# Interface mutations in a nanobody against the SEPA-1 KIX domain

Target, the KIX domain of *Caenorhabditis elegans* SEPA-1: NTSKEWIVEDIRNHMVGKLLKAFWPRIQNVEEMNGELFKKLIANARKCETEILEASNDRDEYYRLMQLTVDQILKKTL

Starting binder, a 119-residue nanobody: EVQLVESGGGLVQPGGSLTLSCAASGFDIIFYAMAWYRQAPGKKRELVAGISISGDTTYMDSVKGRFTISRDNAKNSVYLQMNSLRAEDTAVYYCATIDLEGFGFKFVWGQGTLVTVSS

Backbone model:
């Protein structure tokens, strides 16, 4: 149900990276990057991306919703 | 309790205008991106326009140049000015925001307001 012909996995993986960076702007040590918190953040970024994809009818909608979401994460984390 | 309540829908002729309003309660919209979606009969709900926390706007191509989204944080409200309306704009319009509790993604929806564009 996440298969959409209008988008490729490379673009999806890129967007997961943007979500991850938005969630994790203050990672300050290597041990956190290799730990359980990092694994959970990757999984949550993927889940968020999947939900945005499922809410989107085409690639343009996907990009616009992704941008709104990333902006909200960055600005609400204060 | 978080609520979004849309108003301003109605019957309008092609080429006409309407202003939709969305009143939020239970949270301050200043901390959230806001959006308008619409759903025509037999179709999936689709994004129409969005406005970021900082006020940056985005529009789907089908409405760009005709619709304007805006926010009034003091009134805790979001608006959609719809000009040059066409029959294909007929739909129930929903105000929405994204609730990111922790790392979860969830839409918060209003109950919708019907816009009918018909000669």
């Amino acid at each position: 149900n996440t298969s959409k012909e209008w988008i490729v996995e490379d673009i999806r993986n890129h967007m997961v990276g943007k979500l991850l960076k938005a969630f994790w702007p203050r990672i300050q040590n290597v041990e956190e990057m290799n730990g359980e918190l990092f694994k959970k953040l990757i999984a949550n970024a993927r889940k968020c991306e999947t939900e945005i994809l499922e809410a989107s009818n085409d690639r343009d909608e996907y990009y616009r919703l992704m941008q709104l979401t990333v902006d909200q994460i960055l600005k609400k984390t204060l | 309790e978080v609520q979004l309540v849309e108003s301003g829908g109605g019957l309008v002729q092609p080429g006409g205008s309407l202003t939709l309003s969305c009143a939020a309660s239970g949270f301050d919209i200043i901390f959230y991106a806001m959006a308008w979606y619409r759903q025509a009969p037999g179709k999936k709900r689709e994004l129409v326009a969005g406005i970021s926390i900082s006020g940056d706007t985005t529009y789907m191509d089908s409405v760009k140049g005709r619709f304007t989204i805006s926010r009034d944080n003091a009134k805790n409200s979001v608006y959609l000015q719809m000009n040059s309306l066409r029959a294909e704009d007929t739909a129930v319009y929903y105000c929405a925001t994204i609730d990111l509790e922790g790392f979860g993604f969830k839409f918060v929806w209003g109950q919708g307001t019907l816009v009918t564009v018909s000669s």

Numbering is sequential along each chain and follows no antibody scheme. All structures and binding effects are computed rather than measured.

The site is mostly helical. In the binder's CDR3 loop, Ile98, Leu100, Phe103, Phe105 and Phe107 cover a largely nonpolar surface that includes target Phe23, Ile52, Leu65, Thr69 and Ile73. CDR1 and CDR2 lie along the target helix bearing Arg64, Leu68, Gln72 and Lys76, while the framework meets target Asn57, Asp60, Glu61 and Arg64.

## Ser52Trp and Phe103Trp

Once Ser52Trp and Phe103Trp are made, the predicted interaction is severely undermined. Originally, binder Ser52 grazes target Leu68 and Asp71, and Phe103 rests against target Phe23, Leu41 and Asn44. The variant cannot be placed reliably, so crowding by the larger rings is only a possibility.

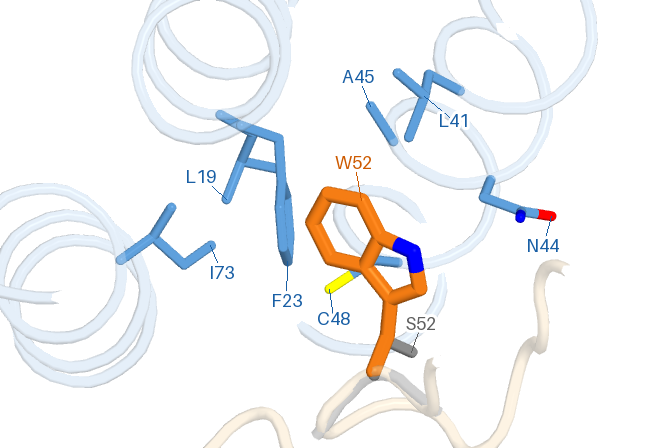
Ser52Trp with the old binder superposed on the new pose (old side chain gray, new orange), near target Phe23, Leu41 and Asn44 (blue). Only one of the repeated predictions is pictured each time, with dashes for its possible hydrogen bonds; the text follows the consensus of the predictions, so the two can differ.

## Tyr32Lys and Ser52Thr

The computed effect of Tyr32Lys with Ser52Thr is favorable for binding. Binder position 32 gives up its hydrogen bond and packing with target Lys76, while Thr52 settles against target Asp71. The added methyl group may improve the fit, though neither mutation is tested alone. Both are carried forward.

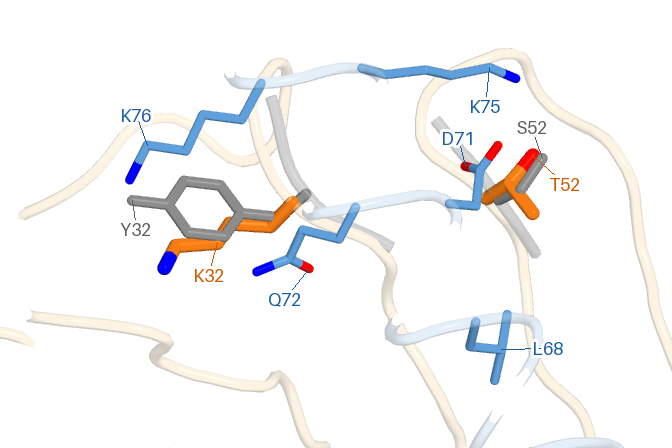
Ser52Thr and Tyr32Lys, with target Asp71, Gln72 and Lys76.

## Lys32Ser and Thr58Glu

The binder bearing Lys32Ser and Thr58Glu is predicted to engage the target far less tightly than the best design so far. Binder Lys32 only brushes target Gln72, whereas Thr58 hydrogen-bonds to target Arg64 and contacts Leu68. Glutamate may be too long here despite its complementary charge, but there is no dependable structure to check.

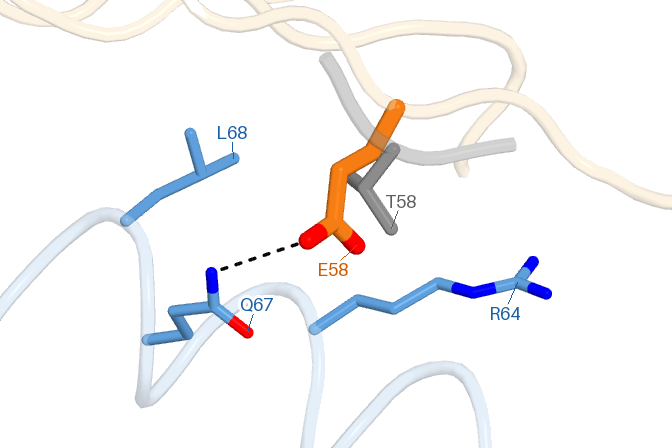
Thr58Glu, with target Arg64, Gln67 and Leu68.

## Thr58Trp and Ile98Asn

The outcome of Thr58Trp with Ile98Asn is a large predicted loss of binding. The pair removes the hydroxyl that bonds to target Arg64 and the nonpolar side chain lying against target Thr69. Either could matter, and the variant's placement is uncertain.

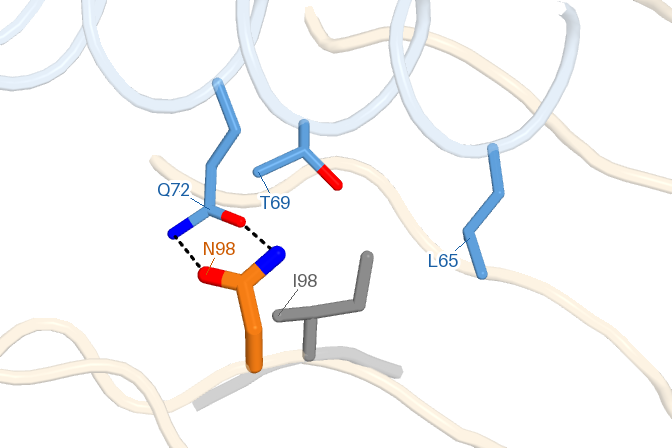
Ile98Asn, with target Leu65, Thr69 and Gln72.

## Lys32Asn and Leu100Gln

The binder with Lys32Asn and Leu100Gln is expected to bind less avidly than the best design so far. Both new side chains contact target Gln72, and Gln100 adds a hydrogen bond to it. However, binder Thr58 and Tyr59 lose their hydrogen bonds to target Arg64. That shift, or the cost of placing an amide against target Ile73, may outweigh the new bond.

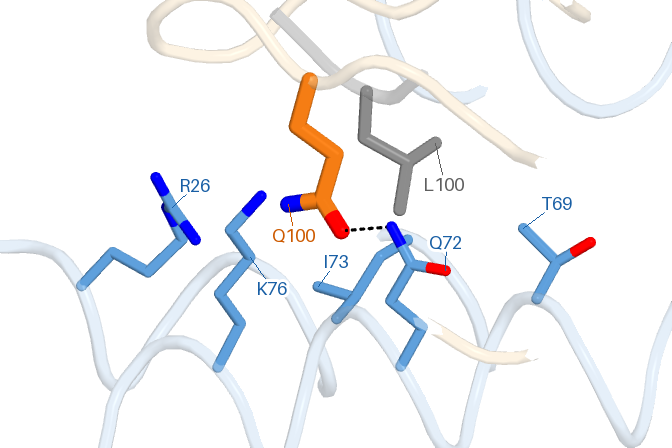
Leu100Gln, with target Thr69, Gln72 and Ile73.

## Phe31Tyr

Once Phe31Tyr is made, the modelled interaction is strengthened. Either ring at this CDR1 position makes only glancing contact with target Gln72, so the contacts do not explain the gain. Tyr31 is carried forward.

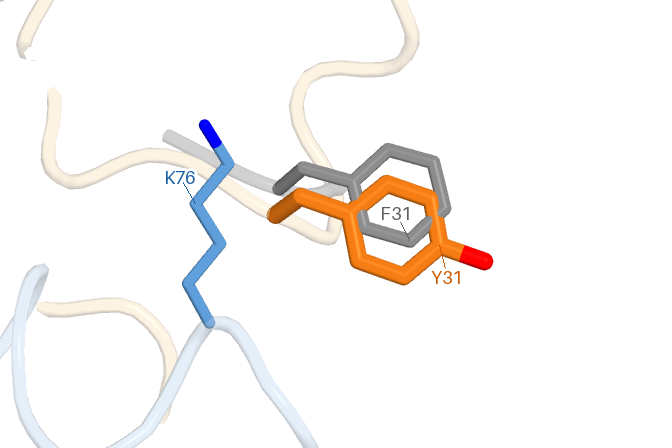
Phe31Tyr, with target Lys76.

## Gly102Leu and Phe105Lys

The computed effect of Gly102Leu with Phe105Lys is strongly unfavorable. Binder Leu102 reaches target Phe23 and Ile27, but where Phe105 spans target Cys48, Glu51, Ile52 and Thr69, Lys105 retains only Cys48. It forms no salt bridge with target Glu51, and its charge probably suits this mostly nonpolar patch poorly. Binder Thr58 and Tyr59 again lose their bonds to target Arg64.

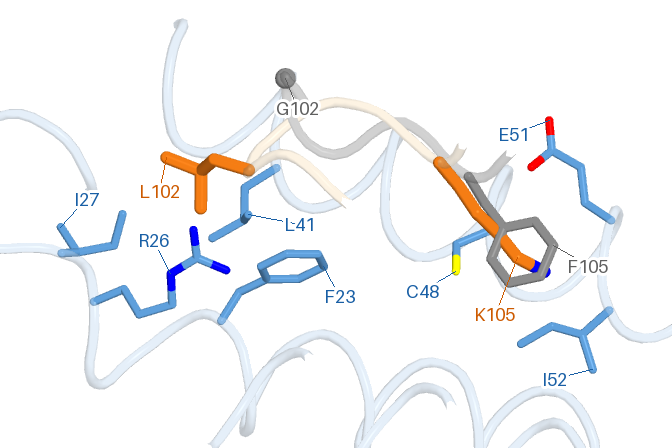
Phe105Lys and Gly102Leu, with target Phe23, Ile27, Cys48 and Ile52.

## Tyr31Asp and Gly55Leu

The binder bearing Tyr31Asp and Gly55Leu is predicted to engage less tightly than the best design so far. Binder Asp31 meets target Lys76 without a salt bridge, and Leu55, like the glycine it replaces, finds no stable partner. Binder Ile53 and Leu100 stop packing against target Gln72, and Ile53 loses its backbone bond to target Asp71, suggesting an indirect cost.

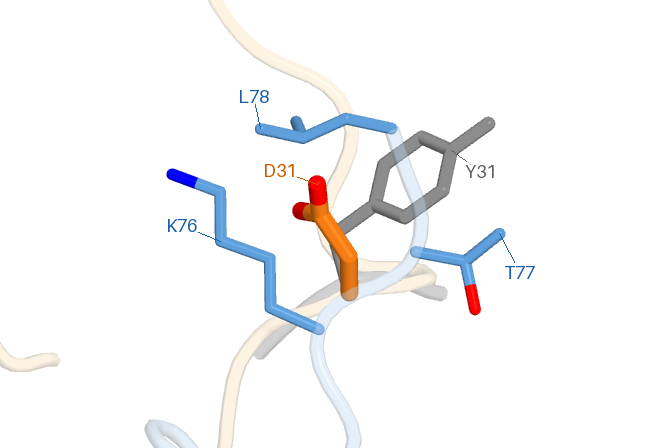
Tyr31Asp, with target Lys76, Thr77 and Leu78.

## Thr58Trp and Phe103Gln

The outcome of Thr58Trp with Phe103Gln is a large loss of predicted binding. Binder Trp58 leans on target Arg64 without threonine's hydrogen bond. Position 103 trades its packing against target Phe23, Leu41 and Asn44 for a backbone bond to target Lys47. Every variant replacing Thr58 fares badly, which implicates that residue without isolating it.

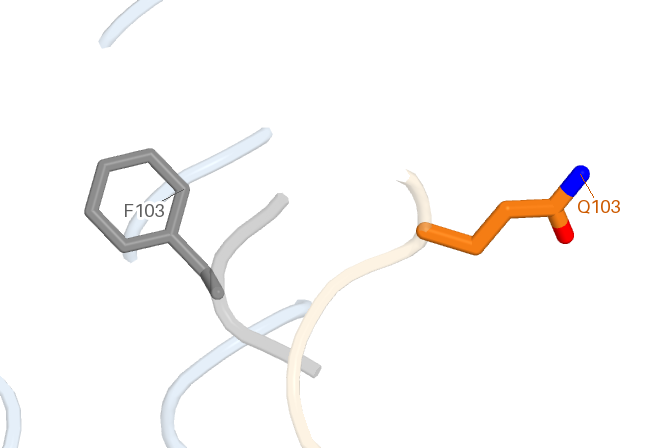
Phe103Gln with the old binder superposed on the new pose and no target residue near enough to draw.

## Phe105Thr and Phe107Val

The binder with Phe105Thr and Phe107Val is expected to bind less avidly than the best design so far. Binder Thr105 keeps target Cys48 and Ile52 but loses Thr69, and Val107 keeps target Leu65 but loses Ala55. The smaller side chains probably cover this surface less fully. The bonds from binder Thr58 and Tyr59 to target Arg64 also disappear.

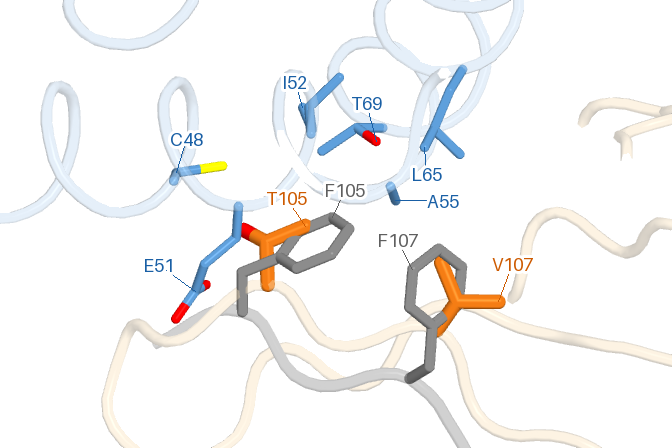
Phe105Thr and Phe107Val, with target Cys48, Ile52, Ala55 and Leu65.

## Ile53Lys and Gly102Tyr

Once Ile53Lys and Gly102Tyr are made, the predicted interaction stays about as in the best design so far. Binder Lys53 adds hydrogen bonds to the target backbone at Asp71, Gln72 and Lys75, and Tyr102 reaches target Ile27 and Asn44. Binder Phe103 meanwhile leaves target Phe23 and Leu41, so gains and losses may cancel. Neither mutation is kept.

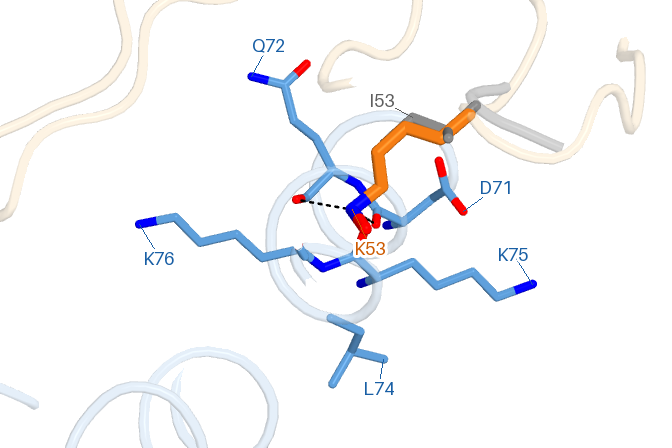
Ile53Lys, with target Asp71, Gln72 and Lys75.

## Ala33Ser and Phe103Gly

The computed effect of Ala33Ser with Phe103Gly is slightly favorable. Binder Ser33 keeps alanine's contacts and adds a hydrogen bond to the backbone of target Leu68. Gly103 gives up the ring's packing, while binder Phe105 gains a backbone bond to target Glu51. The ring at 103 thus appears dispensable in this setting. Both mutations are carried forward.

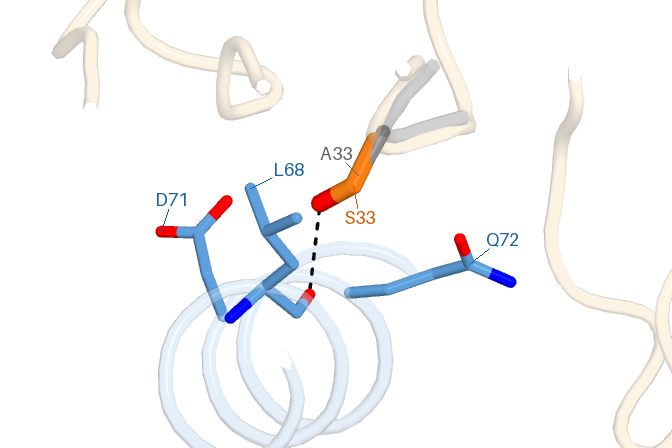
Ala33Ser, with target Leu68, Asp71 and Gln72.

## Lys32Tyr and Gly103Phe

The binder bearing Lys32Tyr and Gly103Phe is predicted to engage slightly less tightly than the best design so far. Binder Tyr32 regains its bond to target Lys76, and Phe103 returns to target Phe23 and Leu41. Binder Ile53 and Phe105, however, lose backbone bonds to target Asp71 and Glu51, which may offset the restored contacts.

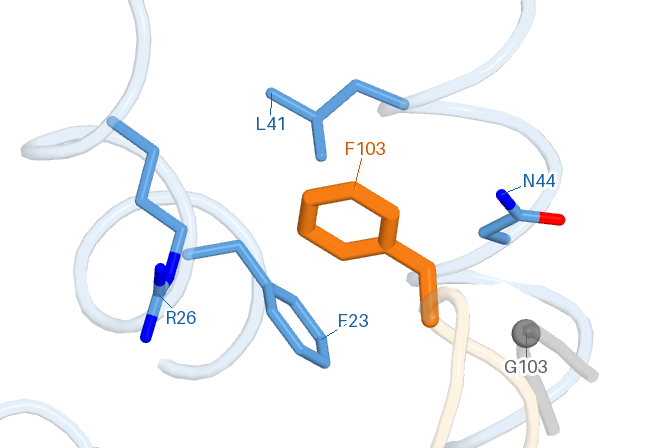
Gly103Phe, with target Phe23, Arg26, Leu41 and Asn44.

## Gly103Phe and Gly104Arg

The outcome of Gly103Phe with Gly104Arg is a predicted gain in binding. Where both glycines hardly reach the target, Phe103 now rests on target Phe23 and Trp24, and Arg104 forms a salt bridge with target Glu51. Together these plausibly outweigh repulsion from nearby target Lys47 and some lost packing by binder Phe105. Both mutations are carried forward.

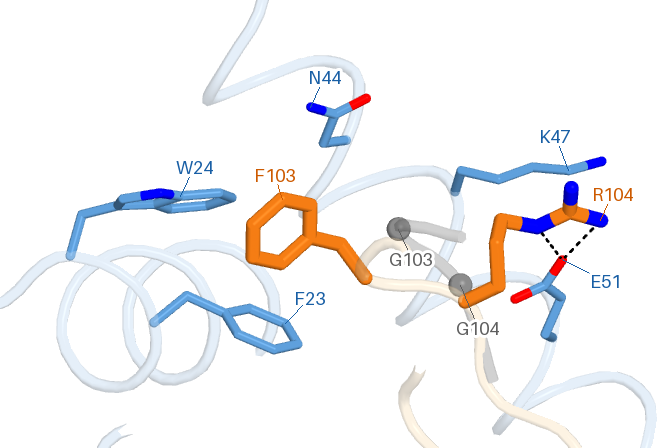
Gly103Phe and Gly104Arg, with target Phe23, Trp24, Lys47 and Glu51.

## Thr52Lys and Leu100Asn

The binder with Thr52Lys and Leu100Asn is expected to bind less avidly than the best design so far. Binder Lys52 touches target Gln67 and Asp71 without forming a salt bridge. Asn100 keeps target Ile73 but loses Thr69 and Gln72, and binder Thr58 and Tyr59 lose their bonds to target Arg64. As with Gln100, the result suggests a preference for a nonpolar side chain.

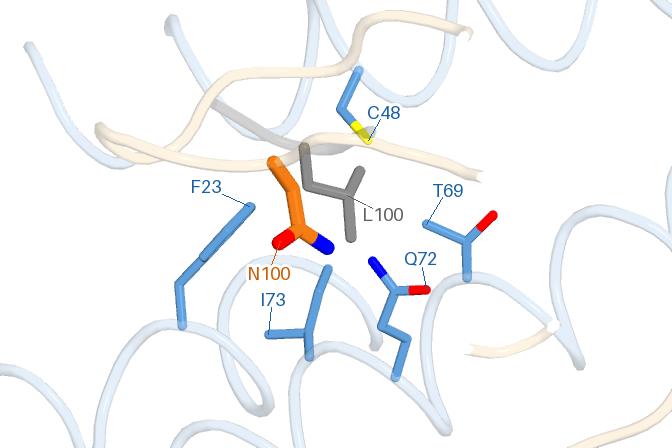
Leu100Asn, with target Thr69, Gln72 and Ile73.

## The best design and what the target favors

The best design overall comes from the Gly103Phe and Gly104Arg variant: EVQLVESGGGLVQPGGSLTLSCAASGFDIIYKSMAWYRQAPGKKRELVAGITISGDTTYMDSVKGRFTISRDNAKNSVYLQMNSLRAEDTAVYYCATIDLEGFRFKFVWGQGTLVTVSS

It differs from the start by Phe31Tyr, Tyr32Lys, Ala33Ser, Ser52Thr and Gly104Arg. Its predicted binding is far better, and its interface is modelled with confidence.

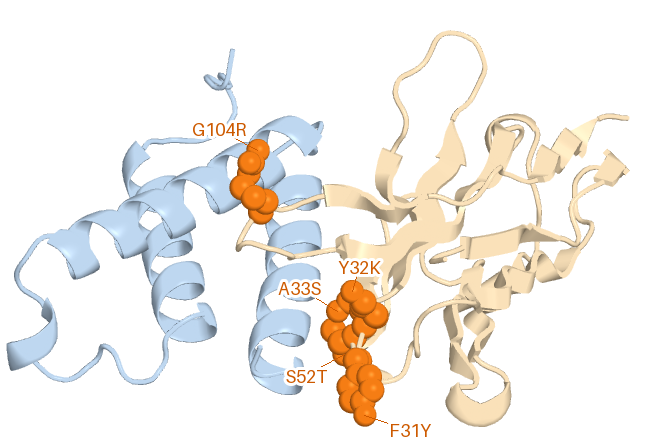
The final complex, with the target pale blue, the binder pale orange and side chains that differ from the start as orange spheres.

The predictions favor a nonpolar CDR3 core, with Ile98 and Leu100 around target Thr69 and Ile73, and Phe105 and Phe107 over target Ile52, Ala55 and Leu65. Beside it, they favor Arg104 facing target Glu51, together with Phe103, although glycine is tolerated at 103. Along the target helix, small hydroxyl-bearing residues fit well: binder Ser33 at target Leu68, Thr52 at target Asp71 and Thr58 at target Arg64. Binder Tyr31 is favored for unclear reasons, and every other preference is inferred from paired mutations.

The predictions disfavor variants with larger residues at binder positions 52 or 58, polar replacements at 98, 100 or 105, or smaller side chains at both 105 and 107. New contacts do not appear to compensate when binder Thr58 and Tyr59 lose their hydrogen bonds to target Arg64.